# Designing a minibinder for adenylosuccinate synthetase

The target is adenylosuccinate synthetase from an uncultured Dialister species.

Target sequence: MRYAGYVSGIDYMAITRLDILDKLKTLKICVGYQYKGELLKEFPASLKVLAEVEPVYEEFEGWETDISGVRSYDELPVNARRYVERLSEVSGIKIGIVSVGPRRDQTIILHEMF

Starting binder sequence: GPPPRYRLAAFISRSRGGRVRLFIQVIDVEEGELETHIFDVPAAEVRAILERFKRRYRGVSVVEFRLRPQ

Structure prediction before any mutation:
């Protein structure tokens, strides 16, 4: 799965091939780092610190179903929606497109809904 | 030989003022898990971060791309 953004005066992310994740049981997003038992508020500034940190994850259940036939956002499994919405929140980038396969008809356009 | 346990993919989704939003994904093929890491870092730091992830995980391909500037 790849994330791609585009710029048109408003920053949007395109999530391509979300369907590659269909079989995964767990998806995790790193939301922070602990260094020597202390939760860091910012990304570590040095490579030495980065080598010693422990990531802090939010865990998401996988959807474990074939989504390649989905054609609208509301048809996505709730677990897939939760994951992509949280990814948007953590990254600070709104999602404009989600693709569930390589074909053009497998592309869900979201940015027109804002 | 056997396929690598981990797959690592990386890409840049935004570039502003010499800083980029770097996404790094690690798929644990054996456990069926995905980790997504998101960094807001100087562009000069991207390669060092990628090398650290490569050392932490065995045998991956890395994919990097940039957003088009506006």
């Amino acid at each position: 799965m790849r994330y791609a953004g585009y710029v048109s005066g408003i920053d949007y992310m395109a999530i391509t091939r979300l369907d590659i994740l269909d079989k995964l049981k767990t998806l995790k997003i790193c939301v922070g780092y602990q260094y020597k038992g202390e939760l860091l508020k910012e990304f570590p500034a040095s490579l030495k610190v980065l080598a010693e940190v422990e990531p802090v994850y939010e865990e998401f259940e996988g959807w474990e179903t074939d989504i390649s036939g989905v054609r609208s956002y509301d048809e996505l499994p709730v677990n897939a929606r939760r994951y992509v919405e949280r990814l948007s929140e953590v990254s600070g980038i709104k999602i404009g497109i989600v693709s569930v396969g390589p074909r053009r008809d497998q592309t869900i356009i979201l940015h027109e809904m804002f | 030989g056997p396929p690598p346990r981990y797959r690592l993919a990386a890409f840049i989704s935004r570039s502003r003022g010499g800083r980029v939003r770097l996404f790094i994904q690690v798929i644990d093929v054996e456990e069926g898990e995905l980790e997504t890491h998101i960094f807001d870092v100087p562009a000069a730091e991207v390669r060092a971060i990628l090398e650290r992830f490569k050392r932490r995980y065995r045998g991956v391909s890395v994919v990097e791309f940039r957003l088009r500037p506006q």

All structures and binding outcomes here are computed predictions, not measurements.

## Round 1

Q: What does changing the binder's helix residue Ala48 to Leu do?

A: It is predicted to be harmless. Either side chain rests against target Leu47, so the extra bulk finds no new partner. The starting design remains the parent, the best design so far.

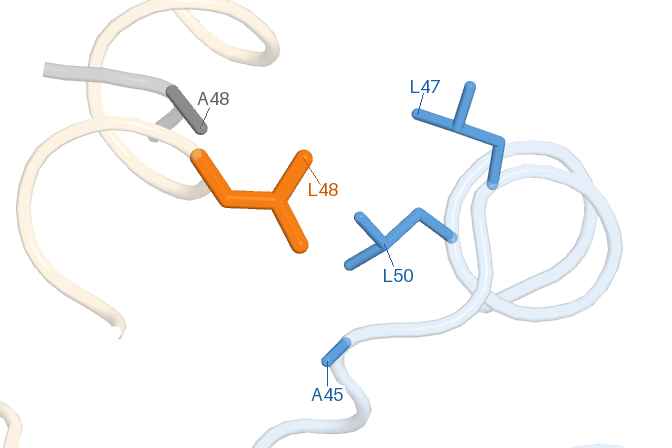
Ala48 to Leu near target Ala45, Leu47 and Leu50, with the old side chain gray, the new one orange and target residues blue. Dashes in these pictures mark polar contacts in a single prediction; the text follows the consensus of the predictions, so the two can differ.

## Round 2

Q: What follows from Phe11 to Tyr, in the binder's first strand?

A: Predicted binding stays about level. Phe11 has no consistent partner, whereas Tyr hydrogen-bonds to the backbone of target Met1 and meets Arg2 and Tyr3. The binder also shifts, bringing its Arg68 near target Arg2, where repulsion may offset the gains. The parent stays.

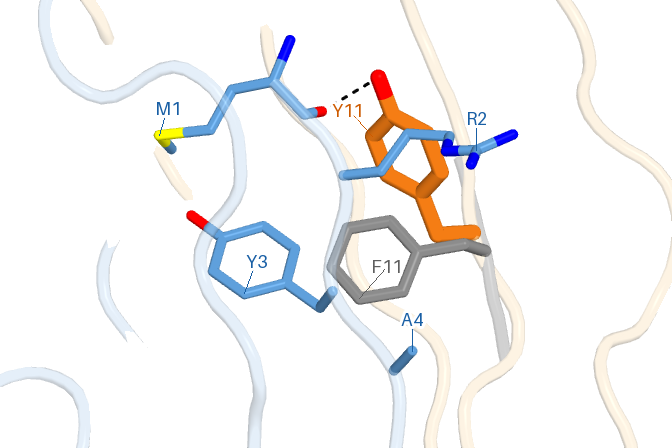
Phe11 to Tyr, with target Met1, Arg2, Tyr3 and Ala4.

## Round 3

Q: How does Gln25 to Tyr fare in the binder's second strand?

A: It is predicted to bind about as well and is not kept. Gln only grazes target Tyr83, and the ring does little more, brushing Tyr83 and Leu87.

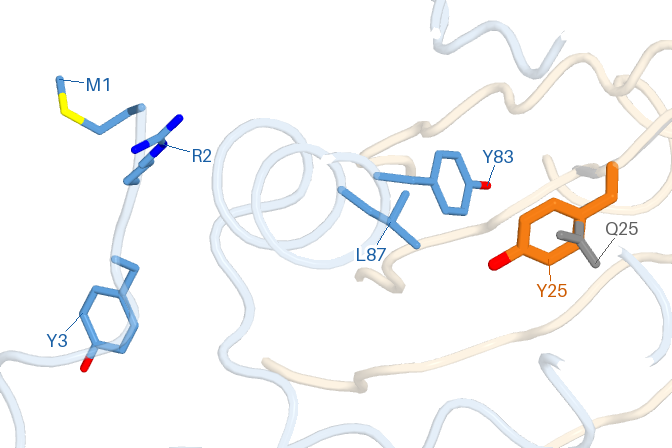
Gln25 to Tyr, with target residues including Tyr83 and Leu87.

## Round 4

Q: In the binder's third strand, what does Leu34 to Met do?

A: The swap is predicted to be harmless but is not adopted. Both hydrophobic side chains lie against target Leu21, Leu27 and Tyr83, and the backbone hydrogen bonds to Thr26 and Lys28 persist.

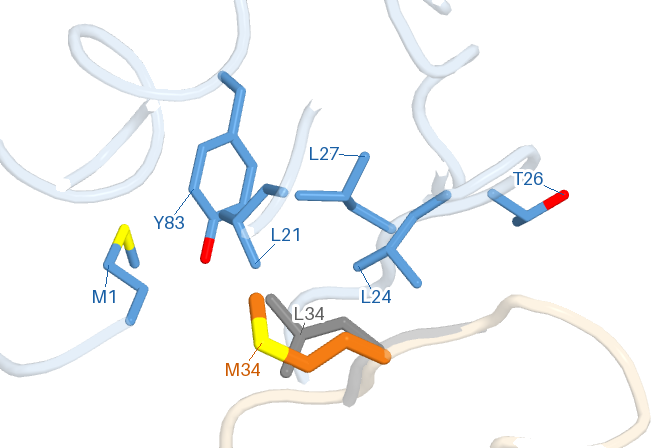
Leu34 to Met, with target residues including Leu21, Leu27 and Tyr83.

## Round 5

Q: What happens with Glu31 to Lys in a binder loop, plus Arg56 to His in its helix?

A: Predicted binding hardly moves. Glu31 skims target Lys25, while Lys31 and both versions of residue 56 lack lasting contacts, so there is probably little to lose. Neither change is kept.

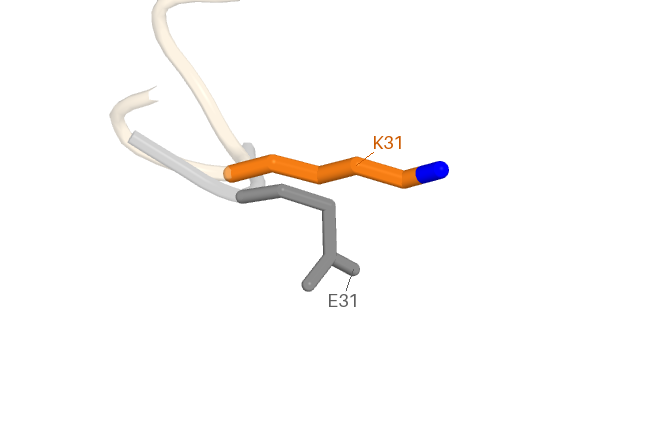
Glu31 to Lys, with no target residue close enough to draw.

## Round 6

Q: What about Gln70 to Ala, at the binder's C-terminus?

A: No real effect on binding is predicted. Gln has no regular partner, and Ala, in a shifted pose, only brushes target Tyr6 and Val7. The parent stands.

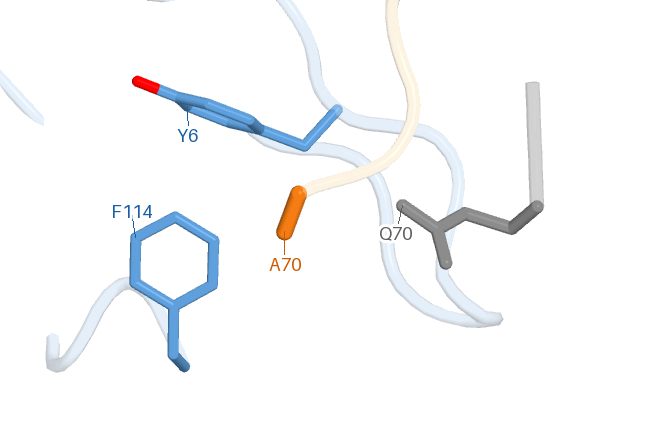
Gln70 to Ala, with target Tyr6 and Phe114 and the old binder overlaid on the new pose.

## Round 7

Q: What comes of Arg68 to Trp, in the same binder tail?

A: It is predicted to bind much like the parent, which stays. Arg68 makes no stable contact, while Trp reaches target Met13, and binder His37 gains a hydrogen bond to target Tyr57. Why these bring no benefit is unclear.

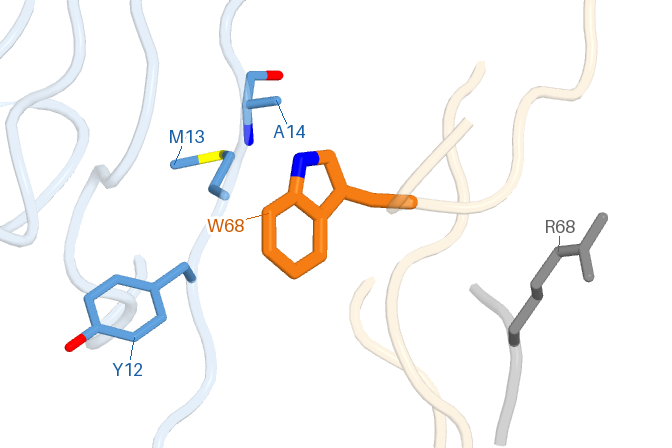
Arg68 to Trp, with target Tyr12, Met13 and Ala14 and the old binder overlaid on the new pose.

## Round 8

Q: Back in the third strand, how does binder Leu34 to Ala fare?

A: It is predicted to strengthen binding, and this design becomes the parent. Ala gives up the side-chain contacts with target Leu21, Leu27 and Tyr83 but keeps the backbone bonds to Thr26 and Lys28.

The binder resettles: its Ile27 reaches target Leu21, its Phe11 meets Met13, and its Ser13 bonds to the Tyr12 backbone, while some contact with target Ser91 and Ile93 is lost. A small residue may allow a fit that Leu and Met both obstruct.

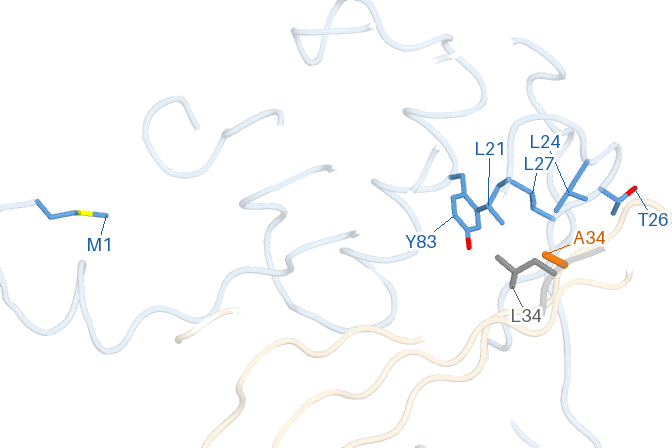
Leu34 to Ala, with target residues including Leu21, Thr26, Leu27 and Tyr83.

## Round 9

Q: What does Arg52 to Trp do in the binder's helix?

A: The design is predicted to bind better and is carried forward. Arg leans on target Leu47, whereas Trp lies against Leu50 and Pro55 and hydrogen-bonds to the Leu50 backbone. A broad ring with a hydrogen-bond donor plausibly suits this nonpolar patch.

The pose moves too. Binder Phe11 trades target Met13 for Thr16, Ser13 loses its bond, and binder Arg21 forms a salt bridge with target Asp11.

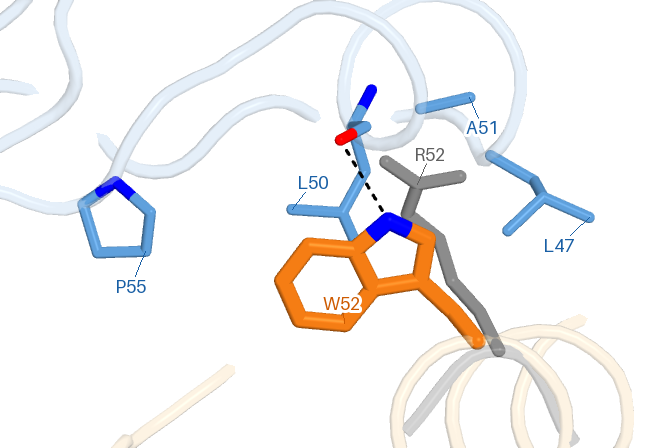
Arg52 to Trp, with target Leu47, Leu50, Ala51 and Pro55 and the old binder overlaid on the new pose.

## Round 10

Q: What is the effect of Thr36 to Leu, in the binder's third strand?

A: It is predicted to be harmless, and the parent is retained. Leu cannot make Thr's hydrogen bond to target Tyr83, but in a shifted pose it adds contact with Tyr3, perhaps an even trade. Contact with target Leu87 and backbone bonds to Lys28 and Cys30 survive.

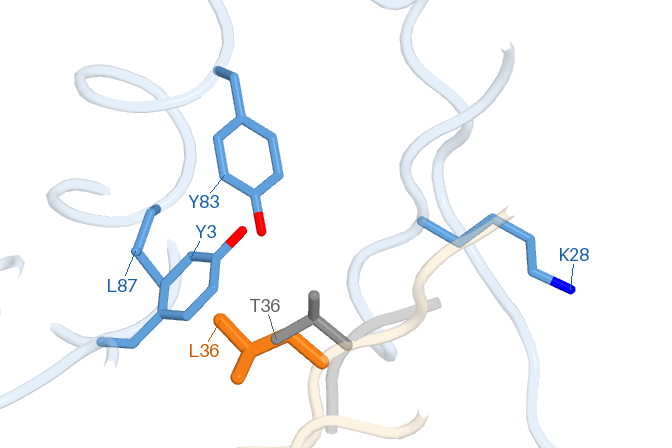
Thr36 to Leu, with target Tyr3, Lys28, Tyr83 and Leu87.

## Round 11

Q: One position earlier, what does binder Glu35 to Gln do?

A: It is predicted to weaken binding and is dropped. Both residues touch and hydrogen-bond to target Tyr57, but neutral Gln loses Glu's salt bridge and side-chain contact with target Lys28. Letting go of that lysine is the likely cost.

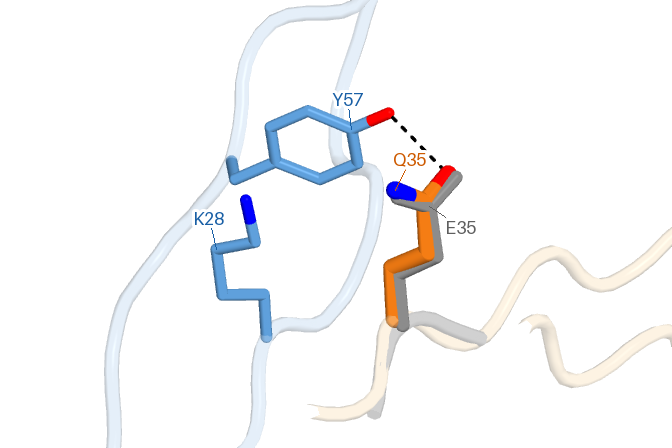
Glu35 to Gln, with target Lys28 and Tyr57.

## Round 12

Q: How does binder Phe11 to Arg compare, in the first strand?

A: Predicted binding is essentially unchanged, so Phe stays. A hydrogen bond to target Thr16 replaces the ring's contact with it, and either seems to serve.

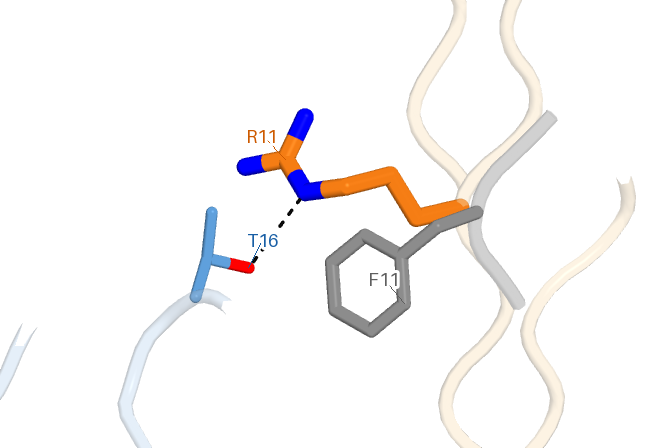
Phe11 to Arg, with target Thr16.

## Round 13

Q: What results from Arg21 to Phe in the binder's second strand, together with Glu35 to Met in its third?

A: The pair is predicted to be helpful, and both changes enter the parent. Phe21 stays against target Asp11 and Ile93 without Arg's salt bridge. Met35 gives up Glu's salt bridge and hydrogen bond but, unlike Gln, still lies along both Lys28 and Tyr57 of the target. Binder His37 gains hydrogen bonds to target Tyr33 and Tyr57.

Covering Lys28 may therefore matter more than matching its charge, though neither change can be credited alone.

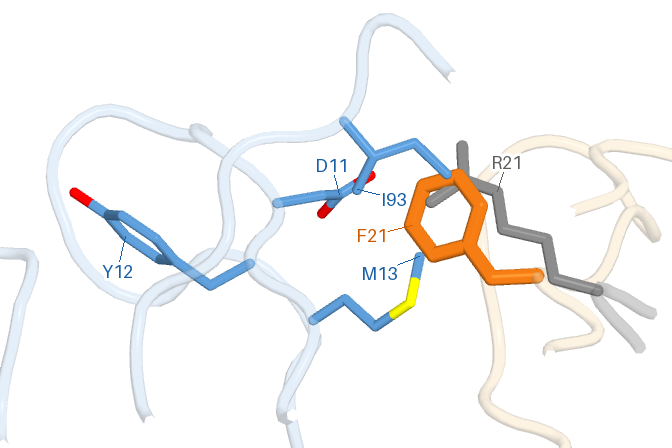
Arg21 to Phe, with target Asp11, Tyr12, Met13 and Ile93.

## Round 14

Q: What happens with Arg14 to Phe, in the binder's first strand?

A: The change is predicted to be neutral and is left behind. By now Arg14 only grazes target Ala4, and Phe finds no lasting partner, so this side chain seems to contribute little.

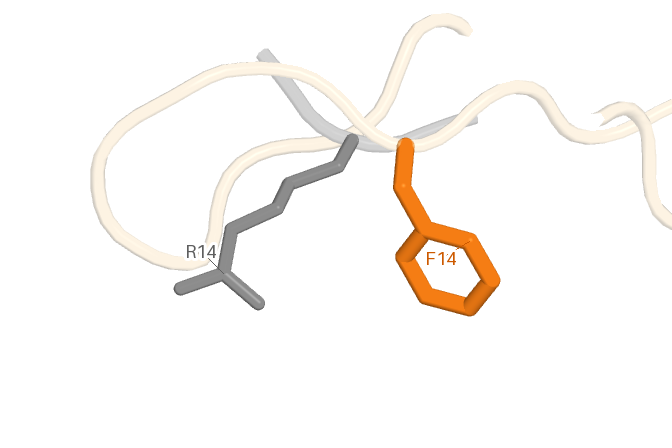
Arg14 to Phe, with no target residue close enough to draw.

## Round 15

Q: And its neighbor, binder Ser13 to Gln?

A: Stronger binding is predicted, making this the new parent. Ser has no dependable contact, while the longer Gln reaches target Met13 and Ala14 and hydrogen-bonds to the Ala14 backbone. Binder Ser15 and Arg16 engage target Asp11, and binder Phe21 meets Tyr12. Anchoring this strand apparently outweighs hydrogen bonds lost elsewhere, to target Lys25 and Tyr57.

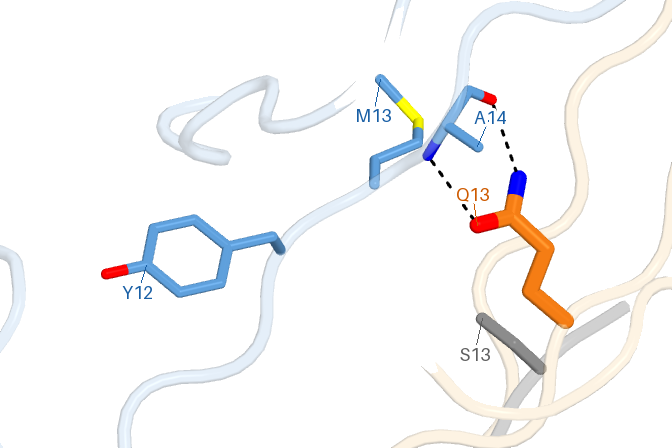
Ser13 to Gln, with target Tyr12, Met13 and Ala14.

## Round 16

Q: Returning to the binder's helix, what does Ala48 to Arg do?

A: It is predicted to bind about equally well, and Ala stays. Ala48 no longer holds any contact, whereas Arg reaches target Phe43 and Ala45 and bonds to the Pro44 backbone. These additions do not explain the flat result.

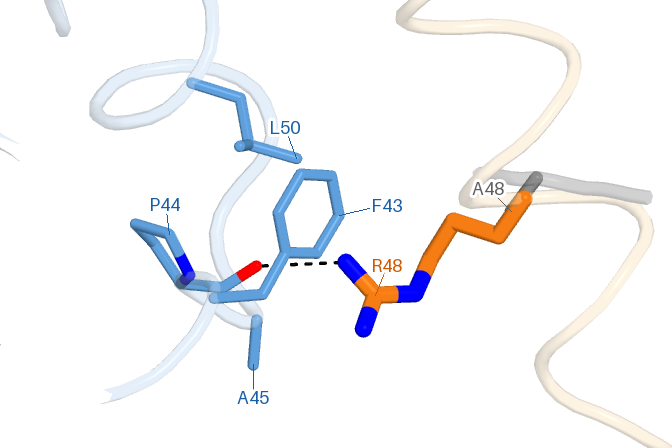
Ala48 to Arg, with target Phe43, Pro44, Ala45 and Leu50.

## Round 17

Q: What about Phe23 to Leu in the binder's second strand, with Trp52 to Tyr in its helix?

A: Together they are predicted to be harmless, but neither is kept. Phe23 contacts target Met13, Ile15 and Leu87, while Leu merely skims Ile15. Tyr52 retains target Phe43, Leu50 and Val53 but loses Pro55 and the backbone bond. Gains elsewhere, including a restored bond from binder Gly32 to target Lys25, may compensate.

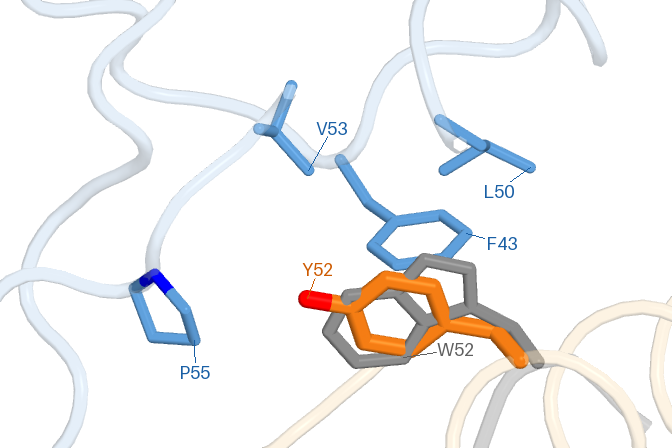
Trp52 to Tyr, with target Phe43, Leu50, Val53 and Pro55.

## The resulting design

The best design comes from round 15 and carries Ser13 to Gln, Arg21 to Phe, Leu34 to Ala, Glu35 to Met and Arg52 to Trp. It is predicted to bind far better than the start, with a confidently modelled interface.

Final binder sequence: GPPPRYRLAAFIQRSRGGRVFLFIQVIDVEEGEAMTHIFDVPAAEVRAILEWFKRRYRGVSVVEFRLRPQ

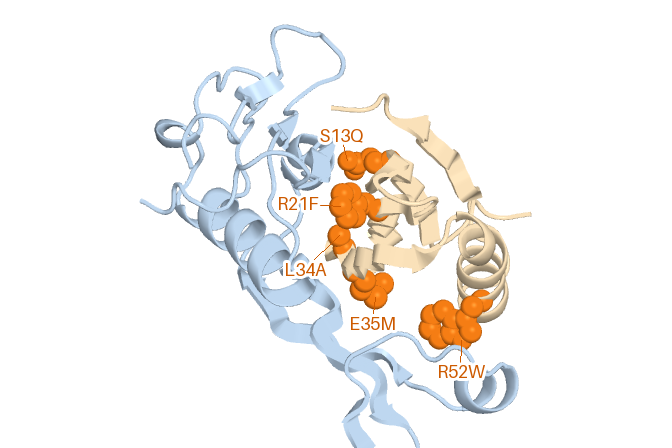
The final complex, with the target pale blue, the binder pale orange and side chains that differ from the start as orange spheres.

## What this target wants

The predictions favor a binder strand whose positions 34 and 36 pair through their backbone with target Thr26, Lys28 and Cys30. Position 34 does best small, while 35 appears to need a side chain that covers target Lys28 and Tyr57. Beside it, binder His37 bonds to target Tyr33 and Tyr57.

They also favor a large aromatic at binder position 52, against target Phe43, Leu50, Val53 and Pro55, and a longer polar residue at 13 that reaches the target's Ala14 backbone. Binder Phe21, Phe23 and Ile38 cover the nonpolar surface around target Met13, though their individual worth is untested.

The predictions argue against Leu or Met at binder position 34 and Gln at 35. They give no reward for the extra contacts tried at 11, 48 and 68, so a new contact alone is no reason to expect tighter binding.